The target is the chaperone modulatory protein CbpM from Rhodospirillales.

Target sequence: MDRNDMDQHGARWRTEEVLATCRRVSSAQLTVWVERHWLRPRHEGTGFVFSAADMARLELICDLREDLALDDEAMPVVLSLLDTVYGLRRRLRVLAEAIGDLPPEARYLLQDELRKREEKEE

Starting nanobody, numbered sequentially along the chain: QWQLVESGGGLVQAGGSLRLSCTASGFTISTPAMGWYRQTAGNEREWVAFITVDGVTSYADSVKGRFTISRDNAKNTVYLQMNSLKPEDTAVYYCAARDRFDYGDEHWGQGTPVTVSS

Modelled complex:
Amino acid sequence: MDRNDMDQHGARWRTEEVLATCRRVSSAQLTVWVERHWLRPRHEGTGFVFSAADMARLELICDLREDLALDDEAMPVVLSLLDTVYGLRRRLRVLAEAIGDLPPEARYLLQDELRKREEKEE
Amino acid sequence: QWQLVESGGGLVQAGGSLRLSCTASGFTISTPAMGWYRQTAGNEREWVAFITVDGVTSYADSVKGRFTISRDNAKNTVYLQMNSLKPEDTAVYYCAARDRFDYGDEHWGQGTPVTVSS
Repeated sequence: MDRNDMDQHGARWRTEEVLATCRRVSSAQLTVWVERHWLRPRHEGTGFVFSAADMARLELICDLREDLALDDEAMPVVLSLLDTVYGLRRRLRVLAEAIGDLPPEARYLLQDELRKREEKEE
Repeated sequence: QWQLVESGGGLVQAGGSLRLSCTASGFTISTPAMGWYRQTAGNEREWVAFITVDGVTSYADSVKGRFTISRDNAKNTVYLQMNSLKPEDTAVYYCAARDRFDYGDEHWGQGTPVTVSS
């Protein structure tokens, strides 16, 4: 599912709606987090629009601050690492799906070759 | 590994109510974000409602004021209370869950049919 399709046809919150419903973030904090690019909501007209993915990231930042006591200096490092890890996981998921679409003969040959390469690397 | 089990669908007369539920399992690290979609034959799935882990809700305009989404995080269960049902609400309703850390990792239930007769 394309992220752009979600933004057009899915849940969306304007800044005021975020602040009215998310008790864990203040207006000042939200402004700073957007300015620091910890959140990248879409700018539409006179303000920002938060997608479901933006809300998930907002809630993640709140959890990292509250549950792990992550300070402002560590936050961008952790967010960058998470973005890298999940970017890699997304790429692997796409590859696995493509492999799953192969004919059985091709899958068997690939799996056999991967097993041989892993044994060689040891 | 991820499993979503919907229930609560059925046949109801216009103006009536139904309560759908969906329980997610197989998540070992974090509570997923969850929502409801619906689909009629030959059409793409239509978003209905969404709820964040923290309980922030959003609704499609067509159901606002009539449907209420809620969740019980301890049970990883989401509910859709559907009131004032109309024949155009007839569809197969699908529960969806998204990985909190990888929002593109989306999982779907089998669907529960809802029929609203006039």

All structures and outcomes here are computed predictions, not measurements, and real binding may differ.

## Mutant 1

Together, Ser58→Phe in CDR2 and Asp102→Arg in CDR3 greatly decrease the binder's predicted affinity. Ser58 originally rests against target Trp13, while Asp102 contacts target Tyr86 and forms a salt bridge with Arg93. The mutant has no reliable pose. Charge repulsion or crowding could be responsible, but the two edits cannot be separated. The starting design remains the running best.

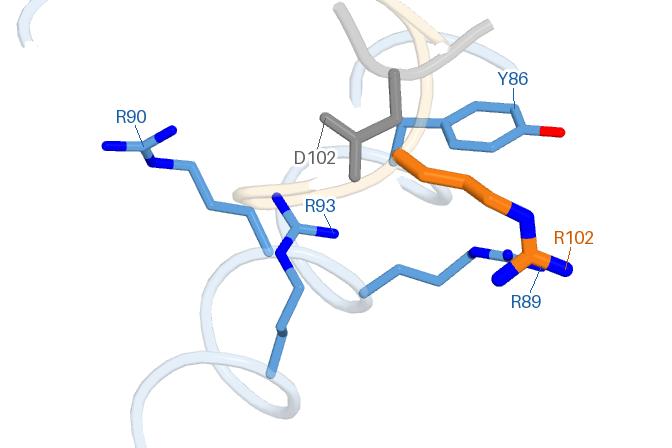
Asp102→Arg overlaid on the earlier pose near target Tyr86, Arg90 and Arg93, with the old side chain gray, the new one orange and target residues blue. These views use one predicted model apiece and draw its polar contacts as dashes; the text counts only contacts that most of the models share.

## Mutant 2

The binder with Phe101→Trp in CDR3 is predicted to underperform the running best. Phe101 lies against target Leu60 and Tyr86. The larger indole may fit this hydrophobic patch poorly, although its placement is uncertain. The edit is dropped.

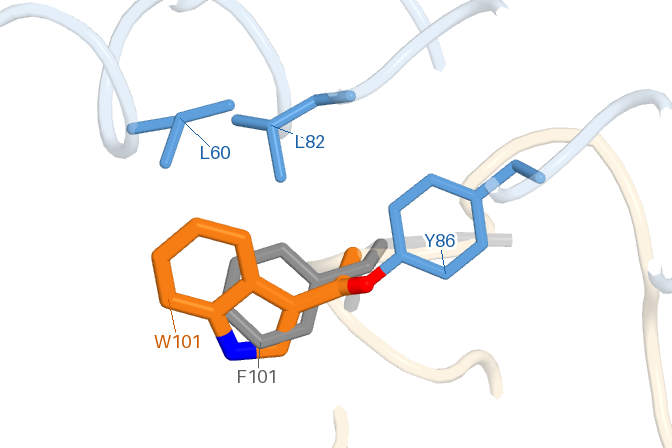
Phe101→Trp with target Leu60, Leu82 and Tyr86.

## Mutant 3

Applied to CDR2, Phe50→Gln is predicted to be highly detrimental to binding. Phe50 packs against target Ala11, Trp13 and Ala52. No dependable pose emerges for the mutant, but a polar amide is plausibly a poor substitute for a ring among these nonpolar groups. Phe50 stays.

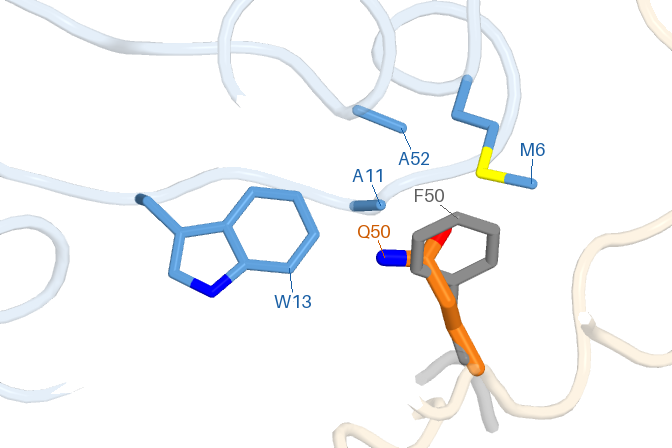
Phe50→Gln with target Ala11, Trp13 and Ala52.

## Mutant 4

In the model, Arg100→Gly in CDR3 seems strongly unfavorable to binding. Arg100 forms a salt bridge with target Asp63. Glycine cannot make that pair and may also loosen the loop, though the mutant's contacts are unresolved. The edit is not kept.

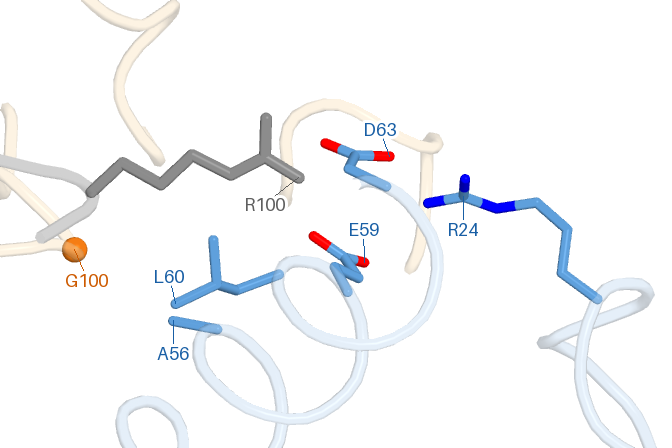
Arg100→Gly overlaid on the earlier pose near target Glu59, Leu60 and Asp63.

## Mutant 5

The CDR2 mutant Thr52→Arg is expected to associate far less readily than the running best. Thr52 touches target Trp13 and Glu59 and hydrogen-bonds to the latter. Arginine could in principle pair with that glutamate, yet no reliable complex results, perhaps because the side chain is too long for the space. It is discarded.

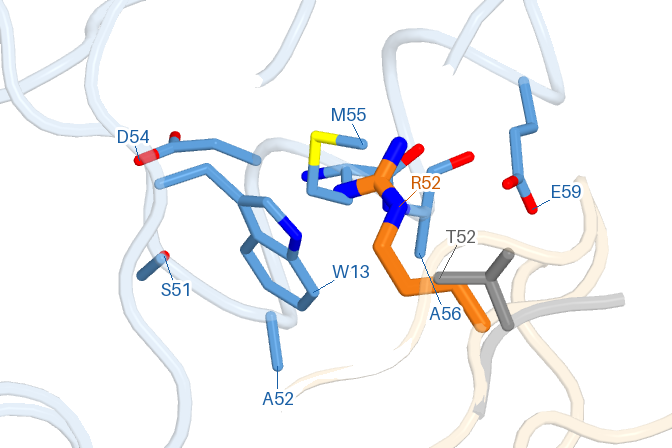
Thr52→Arg overlaid on the earlier pose near target Trp13, Met55 and Glu59.

## Mutant 6

Combining Thr57→Leu in CDR2 with Arg100→Ser in CDR3 sharply lowers predicted affinity. Thr57 only grazes target Trp13, whereas Arg100 pairs with target Asp63. Losing that salt bridge would fit the glycine result, but the pose is uncertain and the leucine may contribute. Neither edit is kept.

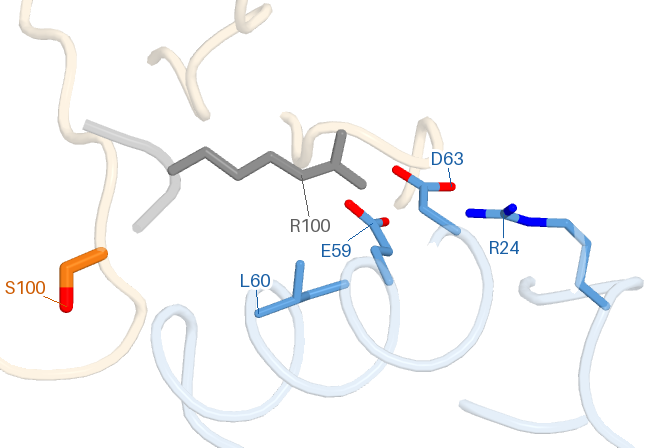
Arg100→Ser overlaid on the earlier pose near target Glu59, Leu60 and Asp63.

## Mutant 7

With Tyr103→Phe in CDR3, the binder falls short of the running best in predicted binding. Tyr103 sits on target Ala52, Ala53 and Ala56. The edit removes only the hydroxyl, suggesting that this group matters, but the alanine contacts do not explain why and the new pose is unresolved. Tyr103 stays.

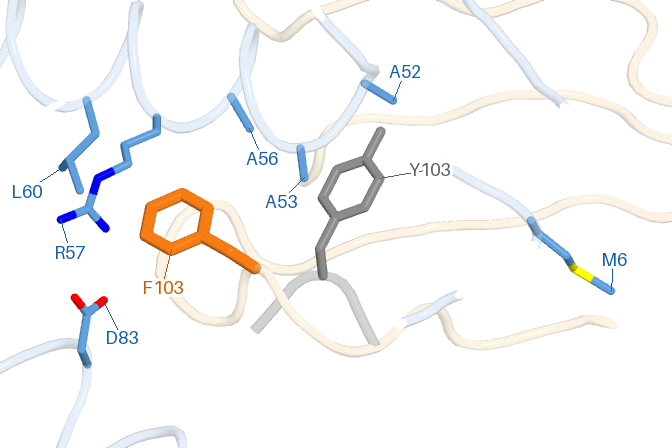
Tyr103→Phe with target Ala52, Ala53, Ala56 and Arg57.

## Mutant 8

Asp105→Ile in CDR3 is predicted to be very harmful to binding. Asp105 lies against target Arg93. A branched hydrocarbon may forfeit attraction to this basic residue, although the mutant cannot be placed with confidence. The edit is dropped.

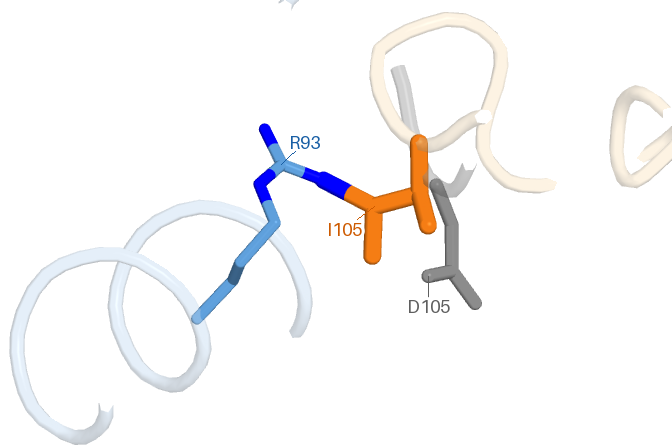
Asp105→Ile with target Arg93.

## Mutant 9

Placed together in CDR2, Phe50→Pro and Thr52→Ala appear highly unfavorable to modelled binding. The original residues cover target Ala11, Trp13, Ala52 and Glu59, and the mutant has no trustworthy pose. Both replacements offer less packing surface, and proline may distort the strand, but their shares of the loss are unknown. Both are discarded.

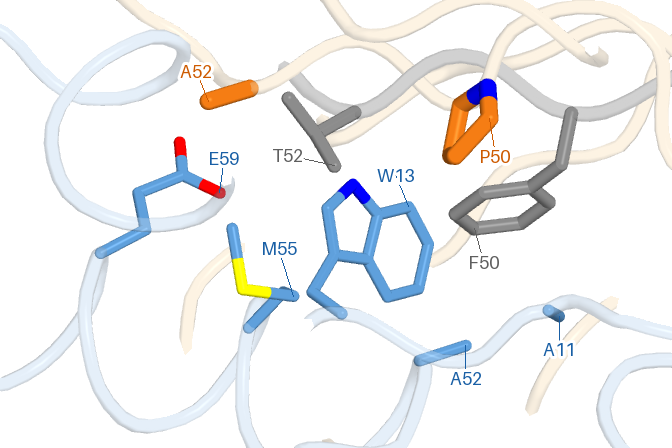
Phe50→Pro and Thr52→Ala with target Ala11, Trp13, Ala52 and Glu59.

## Mutant 10

The CDR2 mutant Ser58→Glu is predicted to bind much less readily than the running best. Ser58 contacts target Trp13, and the glutamate's position is uncertain. Both larger residues tried here occur in much poorer designs, which hints at limited room, though only glutamate is tested alone. Ser58 stays.

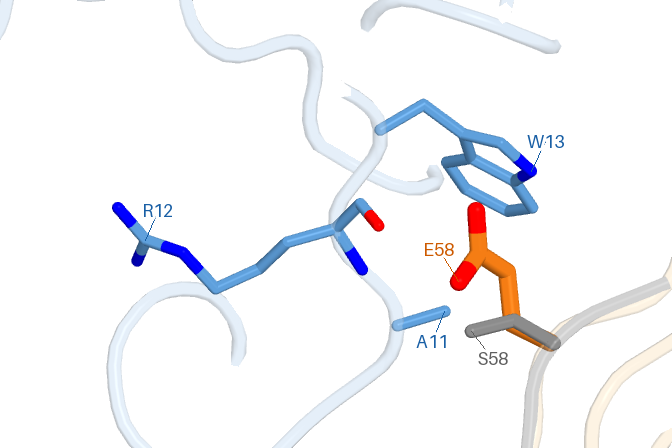
Ser58→Glu overlaid on the earlier pose near target Ala11, Arg12 and Trp13.

## Mutant 11

Within CDR2, Asp54→Phe decreases predicted affinity. Asp54 forms a salt bridge with target Arg24 but also sits near the like charges of Glu59 and Asp63. Phenylalanine removes attraction and repulsion alike and yields no reliable pose. A bulky nonpolar ring probably suits these charged surroundings poorly, and the edit is not kept.

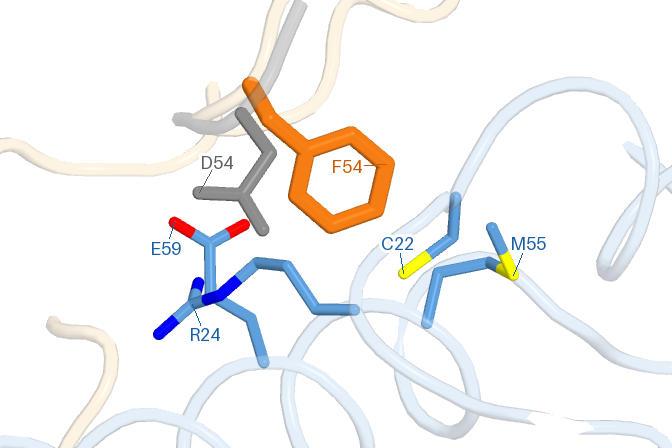
Asp54→Phe with target Arg24, Met55 and Glu59.

## Mutant 12

The binder with Phe101→Tyr in CDR3 roughly matches the running best in predicted binding. Tyrosine keeps the packing against target Leu60 and Tyr86, while binder Trp108 loses contact with target Met1. The patch apparently accepts a single six-membered ring better than tryptophan, with no evident gain from a hydroxyl. The starting design is still the running best.

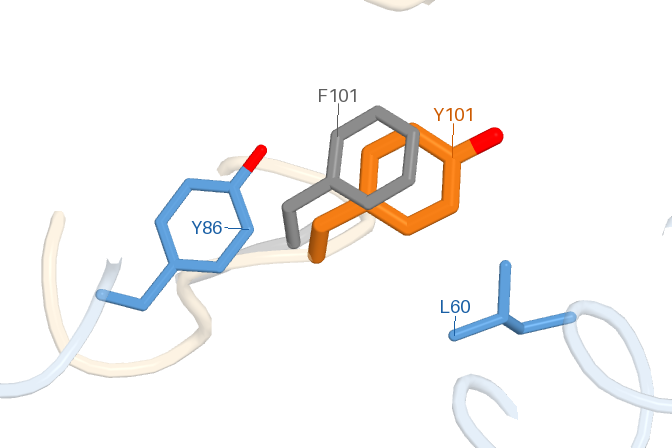
Phe101→Tyr with target Leu60 and Tyr86.

## Mutant 13

Applied to CDR2, Val56→Phe is predicted to be detrimental to binding. Val56 touches target Trp13 and Thr21. A phenyl ring may be too large here, though the mutant's pose is too uncertain to confirm a clash. The edit is dropped.

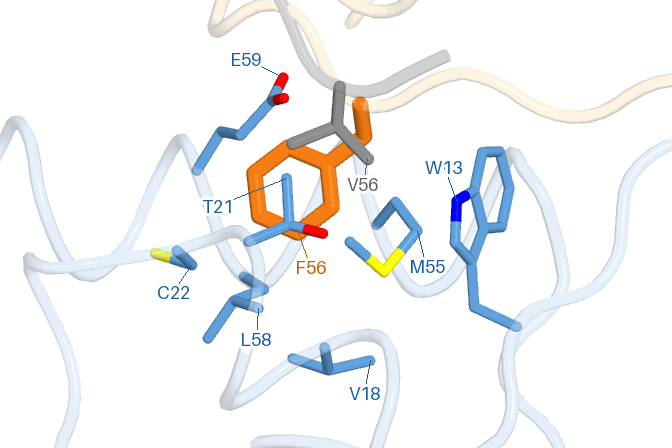
Val56→Phe with target Trp13, Thr21 and Met55.

## Mutant 14

In the model, Thr52→Leu in CDR2 seems favorable to binding. The position gives up threonine's contacts with target Trp13 and Glu59, including the hydrogen bond, and meets Met55 instead. A medium-sized aliphatic chain plausibly suits this methionine better than threonine or the long, charged arginine.

Elsewhere, binder Glu44 gains a hydrogen bond to target His9, binder Asp54 a backbone hydrogen bond to target Glu59, and binder Arg98 a contact with target Ala53. Binder Val56 and Trp108 leave target Trp13 and Met1, respectively, and binder Asp102 loses its salt bridge to target Arg93. This mutant becomes the running best.

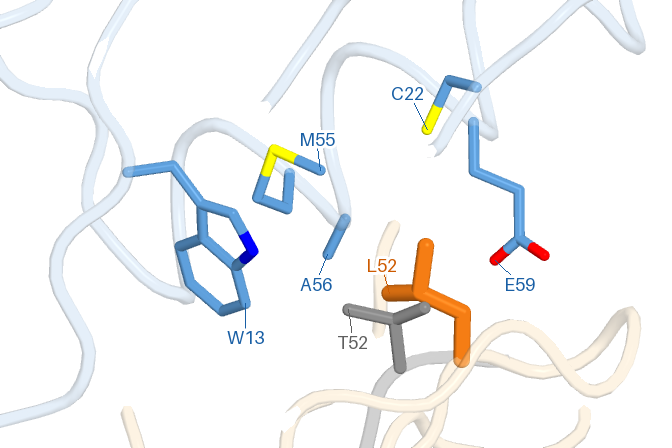
Thr52→Leu with target Trp13, Met55 and Glu59.

## Mutant 15

With Arg98→Phe added in CDR3, the binder is expected to associate more readily than the running best. The position's contact shifts from target Ala53 to Ala52, and an uncharged ring probably complements this alanine-rich helix better than arginine does. Binder Tyr103 also gains packing against target Leu39. Binder Trp47 and Asp105 lose touch with target Gly10 and Arg90, respectively, and binder Asp99 loses a hydrogen bond to target Tyr86. Phe98 is carried forward with Leu52.

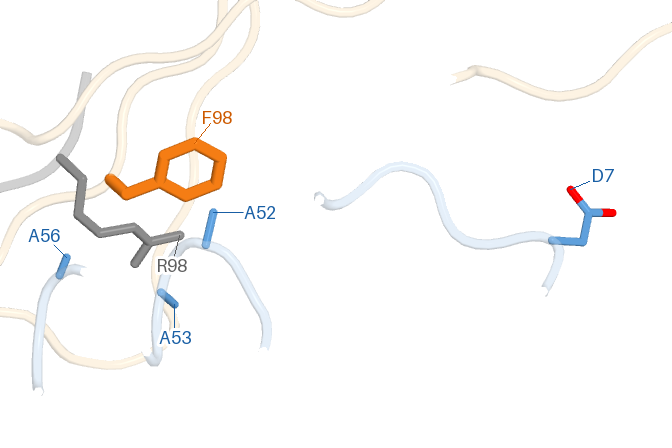
Arg98→Phe with target Ala52, Ala53 and Ala56.

## Mutant 16

Together, Pro32→Phe in CDR1 and Asp54→Asn in CDR2 increase predicted affinity. Position 32 makes no persistent target contact before or after. Asn54 gives up the salt bridge to target Arg24, keeps the backbone hydrogen bond to target Glu59, and adds packing and another hydrogen bond there. The amide may relieve repulsion while retaining the polarity that Phe54 lacked, but an indirect effect of Phe32 cannot be excluded.

Binder Trp2 and Ala33 now touch target Arg93 and Ala56, respectively, and binder Arg100 gains a backbone hydrogen bond to target Arg57. Binder Ser58 leaves target Trp13. Both edits join the running best.

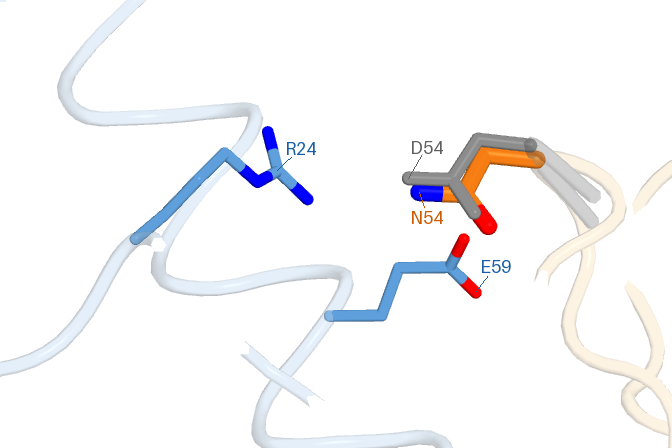
Asp54→Asn with target Arg24 and Glu59.

## Mutant 17

The binder with Phe50→Trp in CDR2 is predicted to underperform the running best by a wide margin. Phe50 contacts target Trp13, Ala52 and Met55; tryptophan keeps the first two and trades Met55 for Ala11 and Ser51. Binder Ser58 regains target Trp13, but binder Ala33 and Leu52 lose their packing against target Ala56 and Glu59, and binder Arg100 loses its backbone hydrogen bond to target Arg57. The larger ring may push neighboring contacts out of place. Phe50 stays.

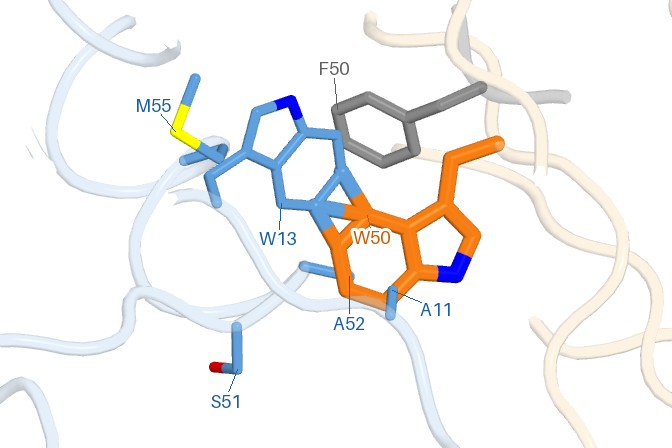
Phe50→Trp with target Ala11, Trp13, Ser51, Ala52 and Met55.

## Mutant 18

Applied to CDR3, Asp102→Tyr is predicted to be about neutral for binding. Asp102 touches target Tyr86 and now forms a salt bridge with Arg90, whereas tyrosine lies against both and Gly87. Binder Tyr103 gains a backbone hydrogen bond to target Asp83 as binder Phe101 loses one to target Arg57. Added packing may offset the lost charge pair, and the running best is unchanged.

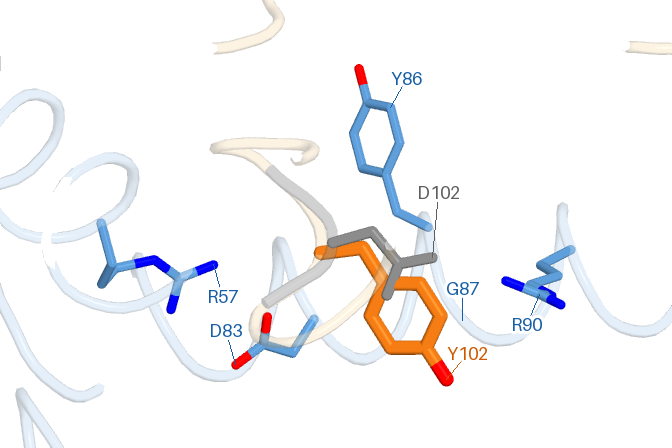
Asp102→Tyr with target Tyr86, Gly87 and Arg90.

## Overall best design

Mutant 16 is the overall best, carrying Pro32→Phe, Thr52→Leu, Asp54→Asn and Arg98→Phe. It is predicted to bind far better than the starting design, and its interface is modelled with confidence.

Final sequence: QWQLVESGGGLVQAGGSLRLSCTASGFTISTFAMGWYRQTAGNEREWVAFILVNGVTSYADSVKGRFTISRDNAKNTVYLQMNSLKPEDTAVYYCAAFDRFDYGDEHWGQGTPVTVSS

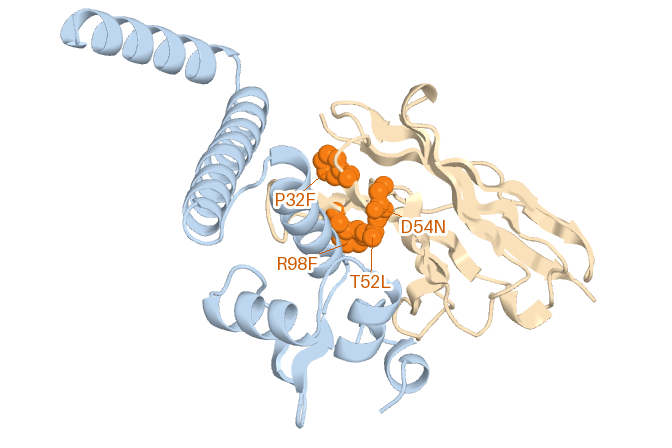
The final complex, with the target pale blue, the binder pale orange and side chains that differ from the start as orange spheres.

## What the predictions favor

The predictions favor a closely fitted hydrophobic center. Binder Phe50, Leu52 and Phe98 together cover target Trp13, Ala52 and Met55, while phenylalanine or tyrosine at binder position 101 meets target Leu60 and Tyr86.

Around this center they favor matched polar groups: binder Arg100 opposite target Asp63, and binder Asp105 beside target Arg90. A neutral amide at binder position 54 appears to suit target Glu59, although it is tested only alongside Phe32. Tyrosine is preferred at binder position 103, which in the final model hydrogen-bonds to target Asp54 and the backbone of target Arg40. Binder position 102 accepts aspartate or tyrosine.

In the binder, the predictions disfavor extra bulk in the form of tryptophan at 50 or 101 and phenylalanine at 54 or 56. They also argue against glutamine at 50, arginine at 52, glutamate at 58 and isoleucine at 105, and against giving up Arg100 or the hydroxyl of Tyr103.